# A minibinder on the strands of an Aurunvirus virion structural protein

The binder covered a surface made mostly of β-strands on a virion structural protein from Aurunvirus. Leucine, valine and phenylalanine side chains formed a hydrophobic patch there, with lysines to one side and backbone groups available for hydrogen bonding.

Target sequence: MSIYPVNKFKSSIHPAISISASSPTVIWDDAEVDGVNSYGLVTSLICSNKTSTPRKYSLILEKNTTSGTNSAFLLYEVTIPANTAFEVIQGNKFVLKDGDRLKAYSDAVAGTTAGVVDVTISYVVHIPPSA

Starting binder, 82 residues: GEEEVLELFRRLFAADKPFSERDYEDAQEVMQRVFEKEGLQYTEDQKDQWNNFLILANSLKRNGQKMPDKNIAGMYQFLKNQ

Predicted structure:
């Protein structure tokens, strides 16, 4: 029990994300956002294209509630230029909550099955004081 | 409905500068009005989700890209069906 808010600073690295729209990589989940009024605040989401041609990248928000699971694209087939890292979050308050997941996938170089986009996500888990 | 939200994005992307604080406020007012016209409540959670989407749209704009109409329409329907 804490009478002060707790902020945990975290990051994760997801090299070579999925190239399958039907099986995207989970880049963030709510495993640590499990208290009343707890939330995740995404501070940085960097997508890196390691190839010499532009790549398409998609980002999906999945919301899980007691009535079911629903998903929507936050970004659909956004271009990352060749040999470039792209910071996707430029602003304040990108908020994720209990039951949320972020998933991502990219296209592939023609004739290959290897993932070619890396994703790094930095975030804060905010845990309010016990109420 | 959906057409008003698509028109909002056309205006947001037609301007030369990144989204201003007023642009975010205007976008929230548009979604509030659209929800009211359809008899739906526009909750704080939906406002947060809309704001998340606007942040991403602004990032695309700053990098010389556009948010596709299907993406915008899909997000609108996703919010409406919650």
């Amino acid at each position: 029990m804490s009478i002060y808010p707790v902020n945990k600073f975290k990051s994760s690295i997801h090299p070579a994300i999925s190239i399958s729209a039907s099986s995207p990589t989970v880049i963030w989940d709510d495993a640590e956002v499990d208290g009343v009024n707890s939330y995740g605040l995404v501070t940085s989401l960097i997508c890196s294209n390691k190839t010499s041609t532009p790549r398409k990248y998609s980002l999906i928000l999945e919301k899980n509630t007691t009535s079911g699971t629903n998903s929507a694209f936050l970004l659909y087939e956004v271009t990352i230029p060749a040999n470039t890292a792209f910071e996707v979050i430029q602003g304040n308050k990108f908020v994720l909550k209990d039951g949320d997941r972020l998933k991502a996938y990219s296209d592939a170089v023609a004739g290959t099955t290897a993932g070619v986009v890396d994703v790094t996500i930095s975030y804060v888990v905010h845990i309010p004081p016990s109420a | 409905g959906e057409e008003e939200v698509l028109e909002l994005f056309r205006r947001l992307f037609a301007a030369d500068k990144p989204f201003s604080e007023r642009d975010y406020e205007d976008a929230q007012e548009v979604m509030q009005r659209v929800f009211e016209k359809e008899g739906l409540q526009y909750t704080e959670d939906q406002k947060d989700q809309w704001n998340n989407f606007l942040i991403l749209a602004n990032s695309l704009k700053r990098n010389g890209q556009k948010m596709p109409d299907k993406n915008i329409a899909g997000m609108y329907q996703f919010l409406k069906n919650q």

The binder met this surface with helix 3, helix 4 and the loop between them. All structures and effects on binding described here were computed, not measured in a laboratory. Each step mutated the best design so far and was compared with it.

## Helix 3 and the target's lysines

According to the prediction, Asp48Pro with Asn52Asp made the binder far worse at holding the target. In helix 3, Asp48 had formed a salt bridge with target Lys97, while Asn52 had packed on target Phe94 and hydrogen-bonded to the backbone of Val95. The mutant could not be placed reliably. Proline may have disrupted the helix, but the effects of the two mutations could not be separated, and neither was kept.

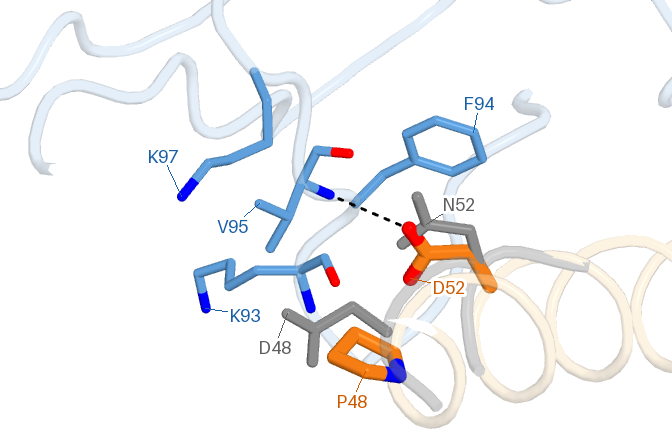
Asp48Pro and Asn52Asp near target Phe94, Val95 and Lys97, with old side chains gray, new ones orange and target residues blue. The close-ups each come from a single predicted structure, whose polar contacts are dashed; the text counts only contacts that most of the models share.

The modeled complex suggested that Asp45Asn, in the same helix, loosened binding. Aspartate had formed salt bridges with target Lys63 and Lys97, which the similarly shaped but neutral asparagine only grazed. The charge apparently mattered, and Asp45 stayed.

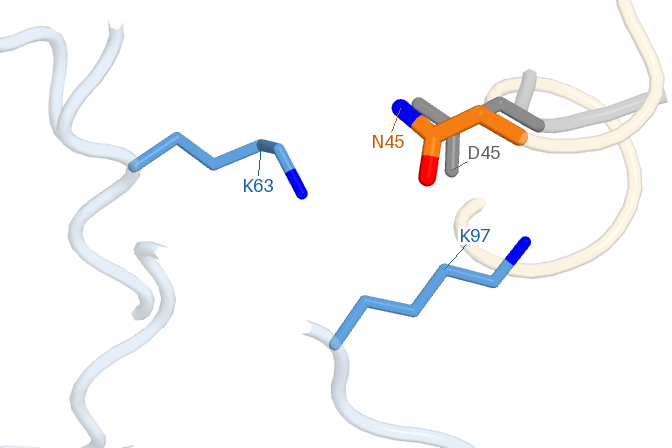
Asp45Asn with target Lys63 and Lys97.

After Asn52Val, the binder showed a large loss in predicted affinity. Valine still lay against target Phe94, but its side chain could not hydrogen-bond to the Val95 backbone, and binder Asp45 lost its bridge to target Lys63. Packing alone seemed insufficient here, and the mutation was dropped.

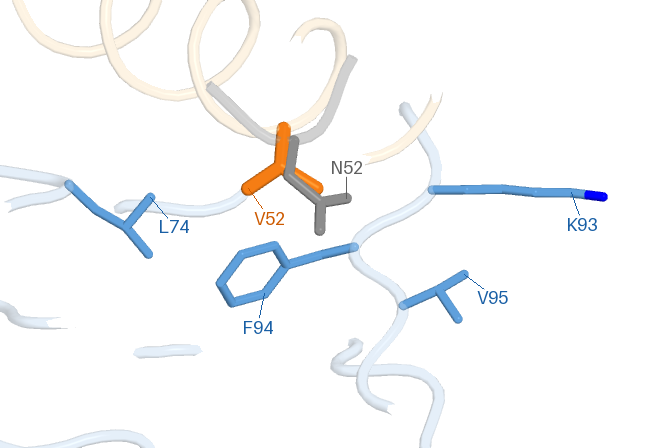
Asn52Val with target Leu74, Phe94 and Val95.

## The hydrophobic patch and its rim

The computed affinity with Phe53Tyr and Leu60Gly, both in helix 3, trailed far behind that of the starting design. Tyrosine packed on target Leu74 as phenylalanine had, but glycine gave up leucine's contacts with target Leu75, Val78 and Phe86. Losing that cover, and gaining a residue that favors helices poorly, was a plausible cause, although the tyrosine may have contributed. Both were discarded.

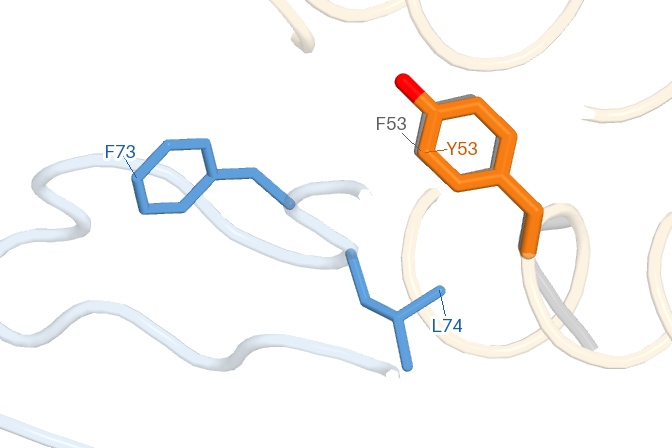
Phe53Tyr with target Phe73 and Leu74.

Leu60Met with Met67Gln was predicted to make the binder worse at holding the target. Methionine at 60 retained target Leu75 and Val78 but missed Phe86. In the loop, Met67 had only brushed the target, whereas glutamine hydrogen-bonded to the backbone of target Leu74. Meanwhile binder Asn71 lost its hydrogen bonds to the target backbone, so the new bond may have been a poor trade. The pair was not kept.

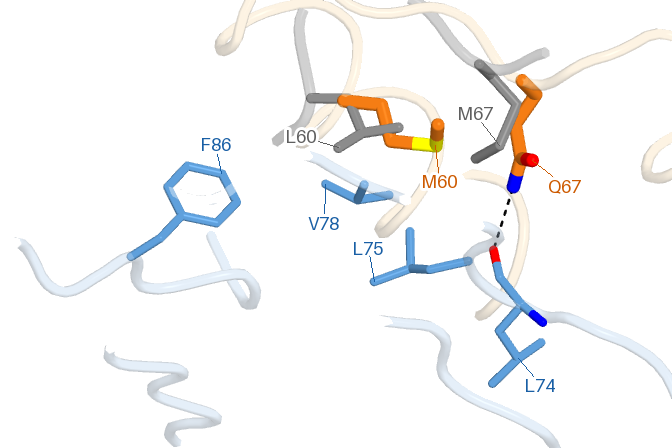
Leu60Met and Met67Gln with target Leu74, Leu75, Val78 and Phe86.

The model suggested that Arg62Gln, late in helix 3, left binding about the same. Either side chain hydrogen-bonded to target Gln90, so the positive charge appeared dispensable. Arg62 remained.

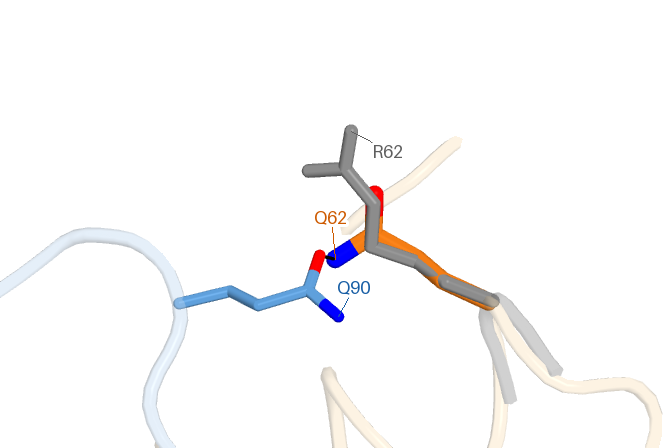
Arg62Gln with target Gln90.

## Helix 4 and the preceding loop

Phe78Ile brought a large drop in predicted affinity. From helix 4, the phenylalanine had lain across target Leu61, Lys63, Asn70, Ser71 and Ala72, and with isoleucine no dependable binding position emerged. A smaller, branched side chain probably could not replace that broad, flat ring, so Phe78 stayed.

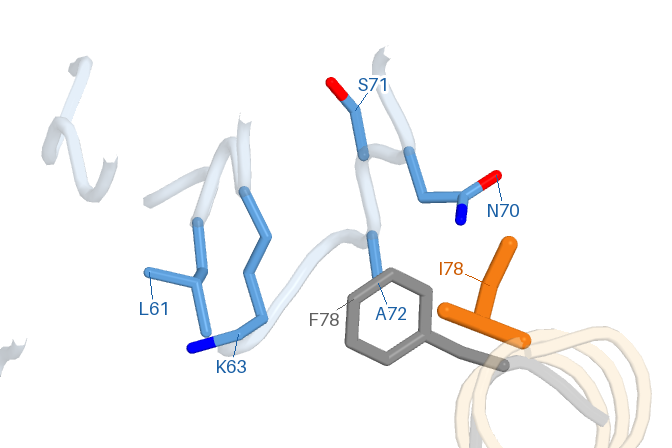
Phe78Ile with target Leu61, Lys63, Asn70, Ser71 and Ala72.

The affinity predicted for Asn51Ile with Gln65His fell far short of the starting design's. Position 51, in helix 3, hardly reached target Lys93 before or after. In the loop, Gln65 had packed on target Thr79 and hydrogen-bonded to its backbone; histidine packed on Val78 and Thr79 without that bond. The lost bond may have been responsible, but neither mutation was tested alone, and neither was retained.

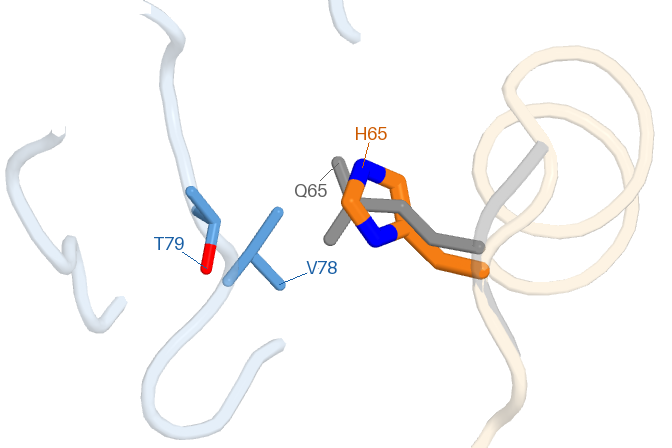
Gln65His with target Val78 and Thr79.

## Along helix 3

According to the prediction, Leu56Val made the binder better at holding the target. Leucine had packed on target Leu74, Leu75, Val88 and Phe94, and valine kept all but Phe94 in this model. Binder Ile55 now reached target Phe94, Ser59 reached target Phe86, and Asn51 hydrogen-bonded to the backbone of target Lys93. The shorter side chain perhaps let the helix settle more closely. This became the best design so far.

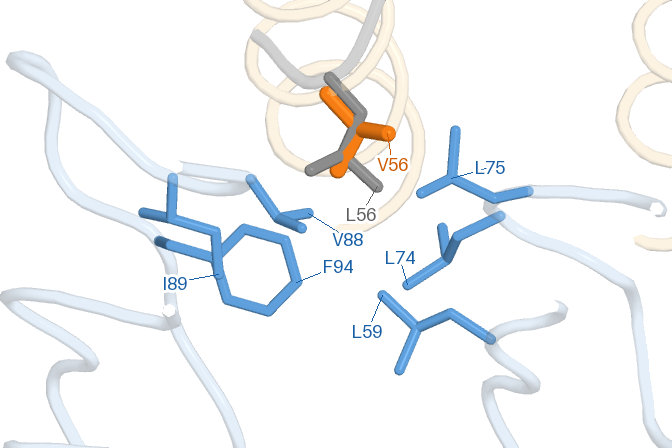
Leu56Val with target Leu74, Leu75, Val88 and Phe94.

The modeled complex suggested that Arg10Lys with Gln49Leu tightened binding. Position 10, in helix 1, had no lasting target contact with either residue. Leu49 packed on target Lys63 as glutamine had, and its nonpolar side chain may have better suited the lysine's hydrocarbon stem, though its share of the gain was not isolated. Binder Gln82 gained a hydrogen bond to target Asn70, while Asp45 lost its bridge to target Lys63. Both mutations were carried forward with Val56.

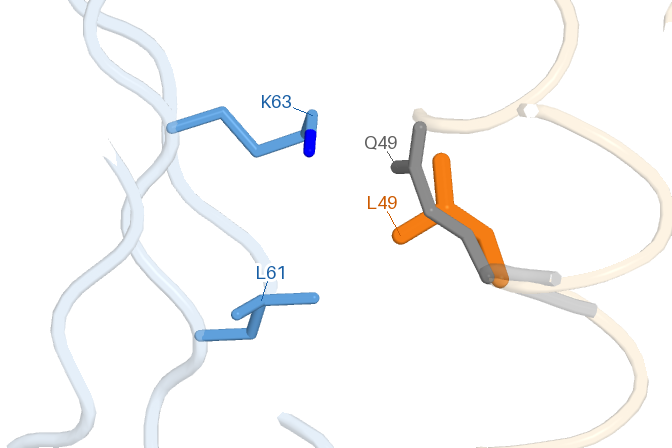
Gln49Leu with target Leu61 and Lys63.

After Ile55Glu, predicted affinity was on a par with the best design so far. Isoleucine had packed on target Ile89 and Phe94; glutamate instead lay against target Gly91 and hydrogen-bonded to its backbone. Binder Glu21 also gained a salt bridge with target Lys93. Polar contacts seemed to offset the lost packing, and Ile55 stayed.

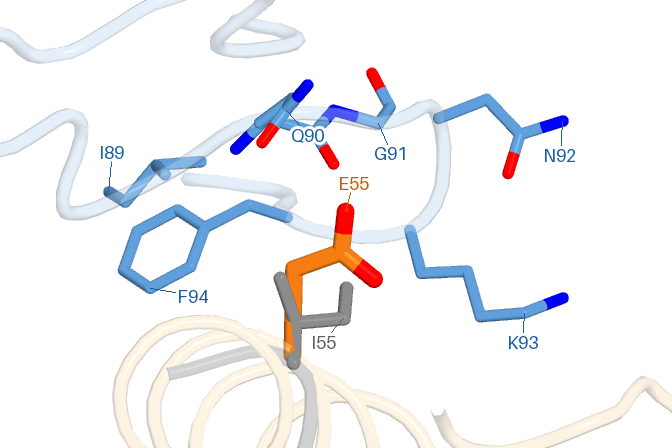
Ile55Glu with target Ile89, Gly91, Lys93 and Phe94.

The computed affinity with Lys47Arg roughly equaled that of the best design so far. Neither side chain engaged the target steadily, and the charge was conserved, so little change was unsurprising. The mutation was not adopted.

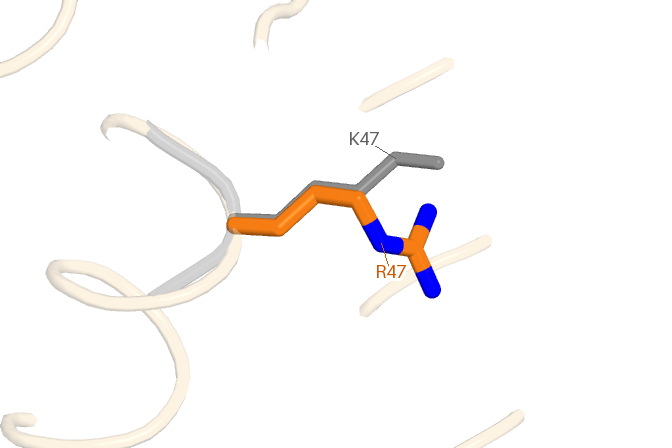
Lys47Arg, with no target residue close enough to be drawn.

## Around target Leu75

Asn71Trp, in helix 4, was predicted to make the binder far worse at holding the target. Asparagine had hydrogen-bonded to the backbones of target Phe73 and Tyr76 and packed on Leu75 and Tyr76. Tryptophan extended the packing to target Leu74 and Val78 but lost the Tyr76 bond, and binder Val56 lost touch with target Val88. A compact amide apparently suited this stretch of backbone better than a bulky ring, and Asn71 stayed.

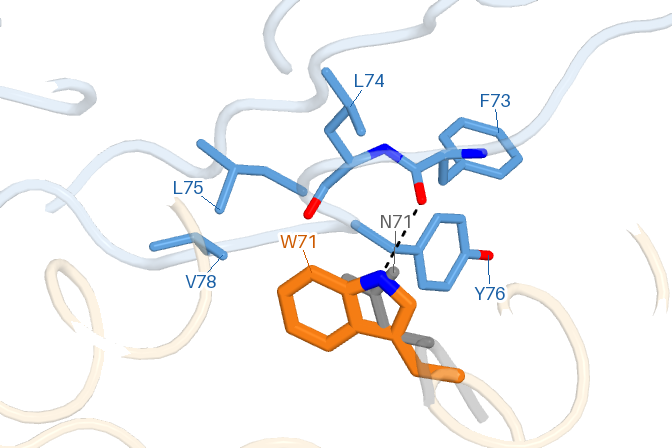
Asn71Trp with target Phe73, Leu74, Leu75, Tyr76 and Val78.

The model suggested that Ser59Tyr, in helix 3, did not appreciably change binding. Serine had packed on target Phe86 and Val88 and hydrogen-bonded to the Val88 backbone. Tyrosine exchanged that bond for one to target Tyr57 and added packing on Tyr57 and Leu75. However, binder Val56, Leu60 and Asn71 each lost some packing, which may have canceled the gains. Ser59 was kept.

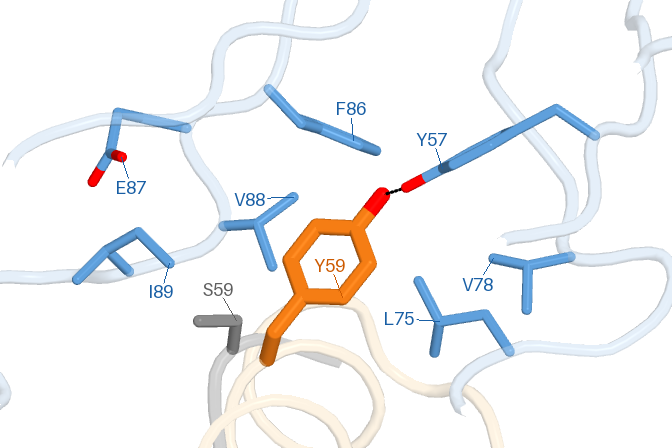
Ser59Tyr with target Tyr57, Leu75, Phe86 and Val88.

## Helix 3 over target Lys63, Leu74 and Phe94

After Leu49Ile, the binder showed about the same predicted affinity. Isoleucine preserved leucine's packing on target Lys63 and also reached target Leu61. Either aliphatic shape seemed acceptable, and Leu49 remained.

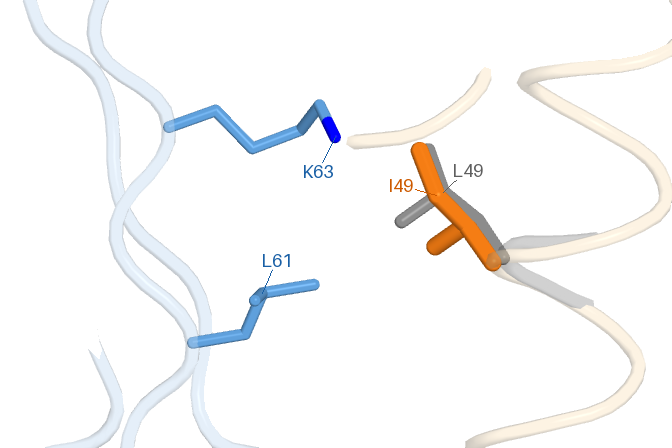
Leu49Ile with target Leu61 and Lys63.

The affinity predicted for Phe53Trp trailed far behind that of the best design so far. Phenylalanine had packed on target Leu74, and tryptophan added target Phe73. Yet binder Leu49, Val56 and Leu60 lost contact with target Lys63, Val88 and Phe86, respectively. The larger ring probably shifted the helix on the patch, and it was not kept.

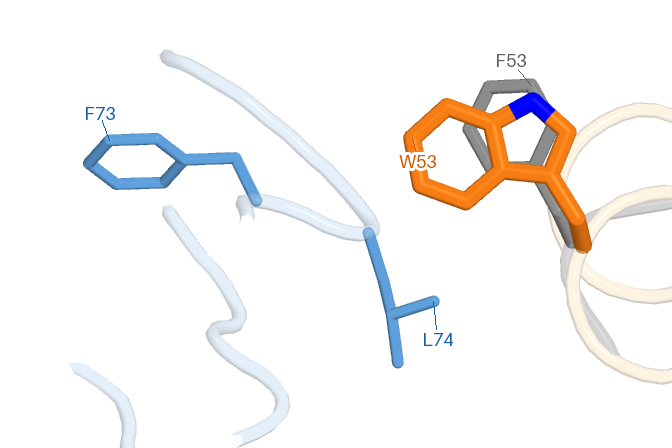
Phe53Trp with target Phe73 and Leu74.

According to the prediction, Asn52Glu made the binder worse at holding the target. Glutamate kept both the packing on target Phe94 and the hydrogen bond to the Val95 backbone, so its own contacts did not explain the loss. Binder Leu49 and Phe78 lost packing on target Lys63, and Asp48 on target Lys97, perhaps because the longer, charged side chain disturbed the fit. Asn52 stayed.

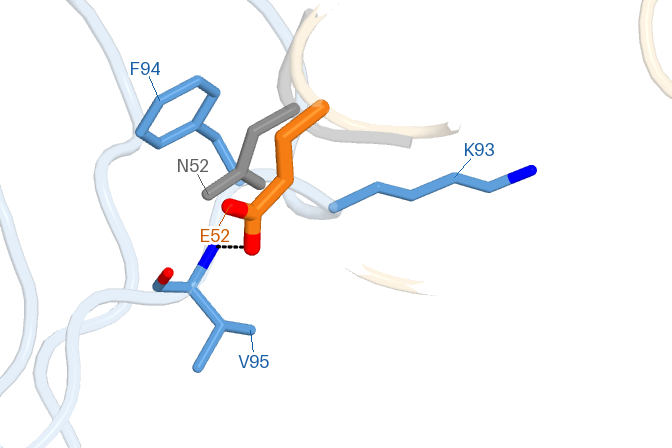
Asn52Glu with target Lys93, Phe94 and Val95.

## The interface as a whole

The best design overall carried Arg10Lys, Gln49Leu and Leu56Val. It was predicted to bind better than the starting design, and its interface was modeled with confidence.

Final sequence: GEEEVLELFKRLFAADKPFSERDYEDAQEVMQRVFEKEGLQYTEDQKDLWNNFLIVANSLKRNGQKMPDKNIAGMYQFLKNQ

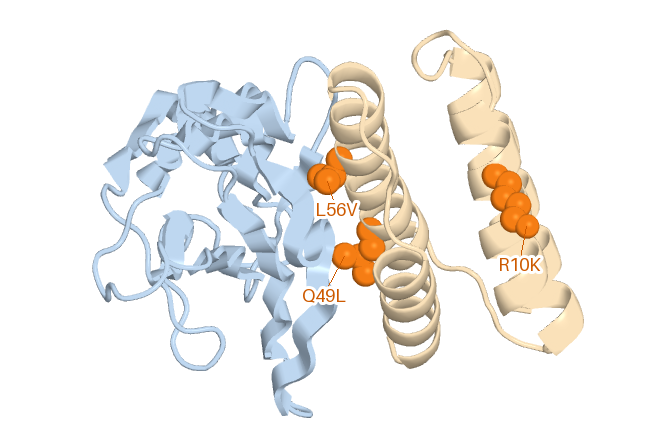
The whole final complex, with the target pale blue, the binder pale orange and side chains that differ from the start as orange spheres.

The predictions favored closely fitted nonpolar side chains over the target's Leu74, Leu75, Val78, Phe86 and Val88: in the binder, phenylalanine at 53, valine at 56 and, less certainly, leucine at 60. They also favored the ring of binder Phe78 beside target Lys63 and Ala72, and accepted leucine or isoleucine at binder position 49.

Among the binder's polar residues, they favored amides facing the target backbone, namely Asn52, Asn71 and probably Gln65. Target Lys97 paired with binder Asp45 and Asp48, though only the charge at 45 was tested alone. Binder positions 47, 55, 59 and 62 tolerated the substitutions tried.

The changes to avoid, on these predictions, were tryptophan at 53 or 71, isoleucine at 78, neutralizing Asp45, replacing Asn52, and probably proline or glycine within helix 3. Extra contacts from a larger side chain brought no predicted benefit when other binder residues lost theirs.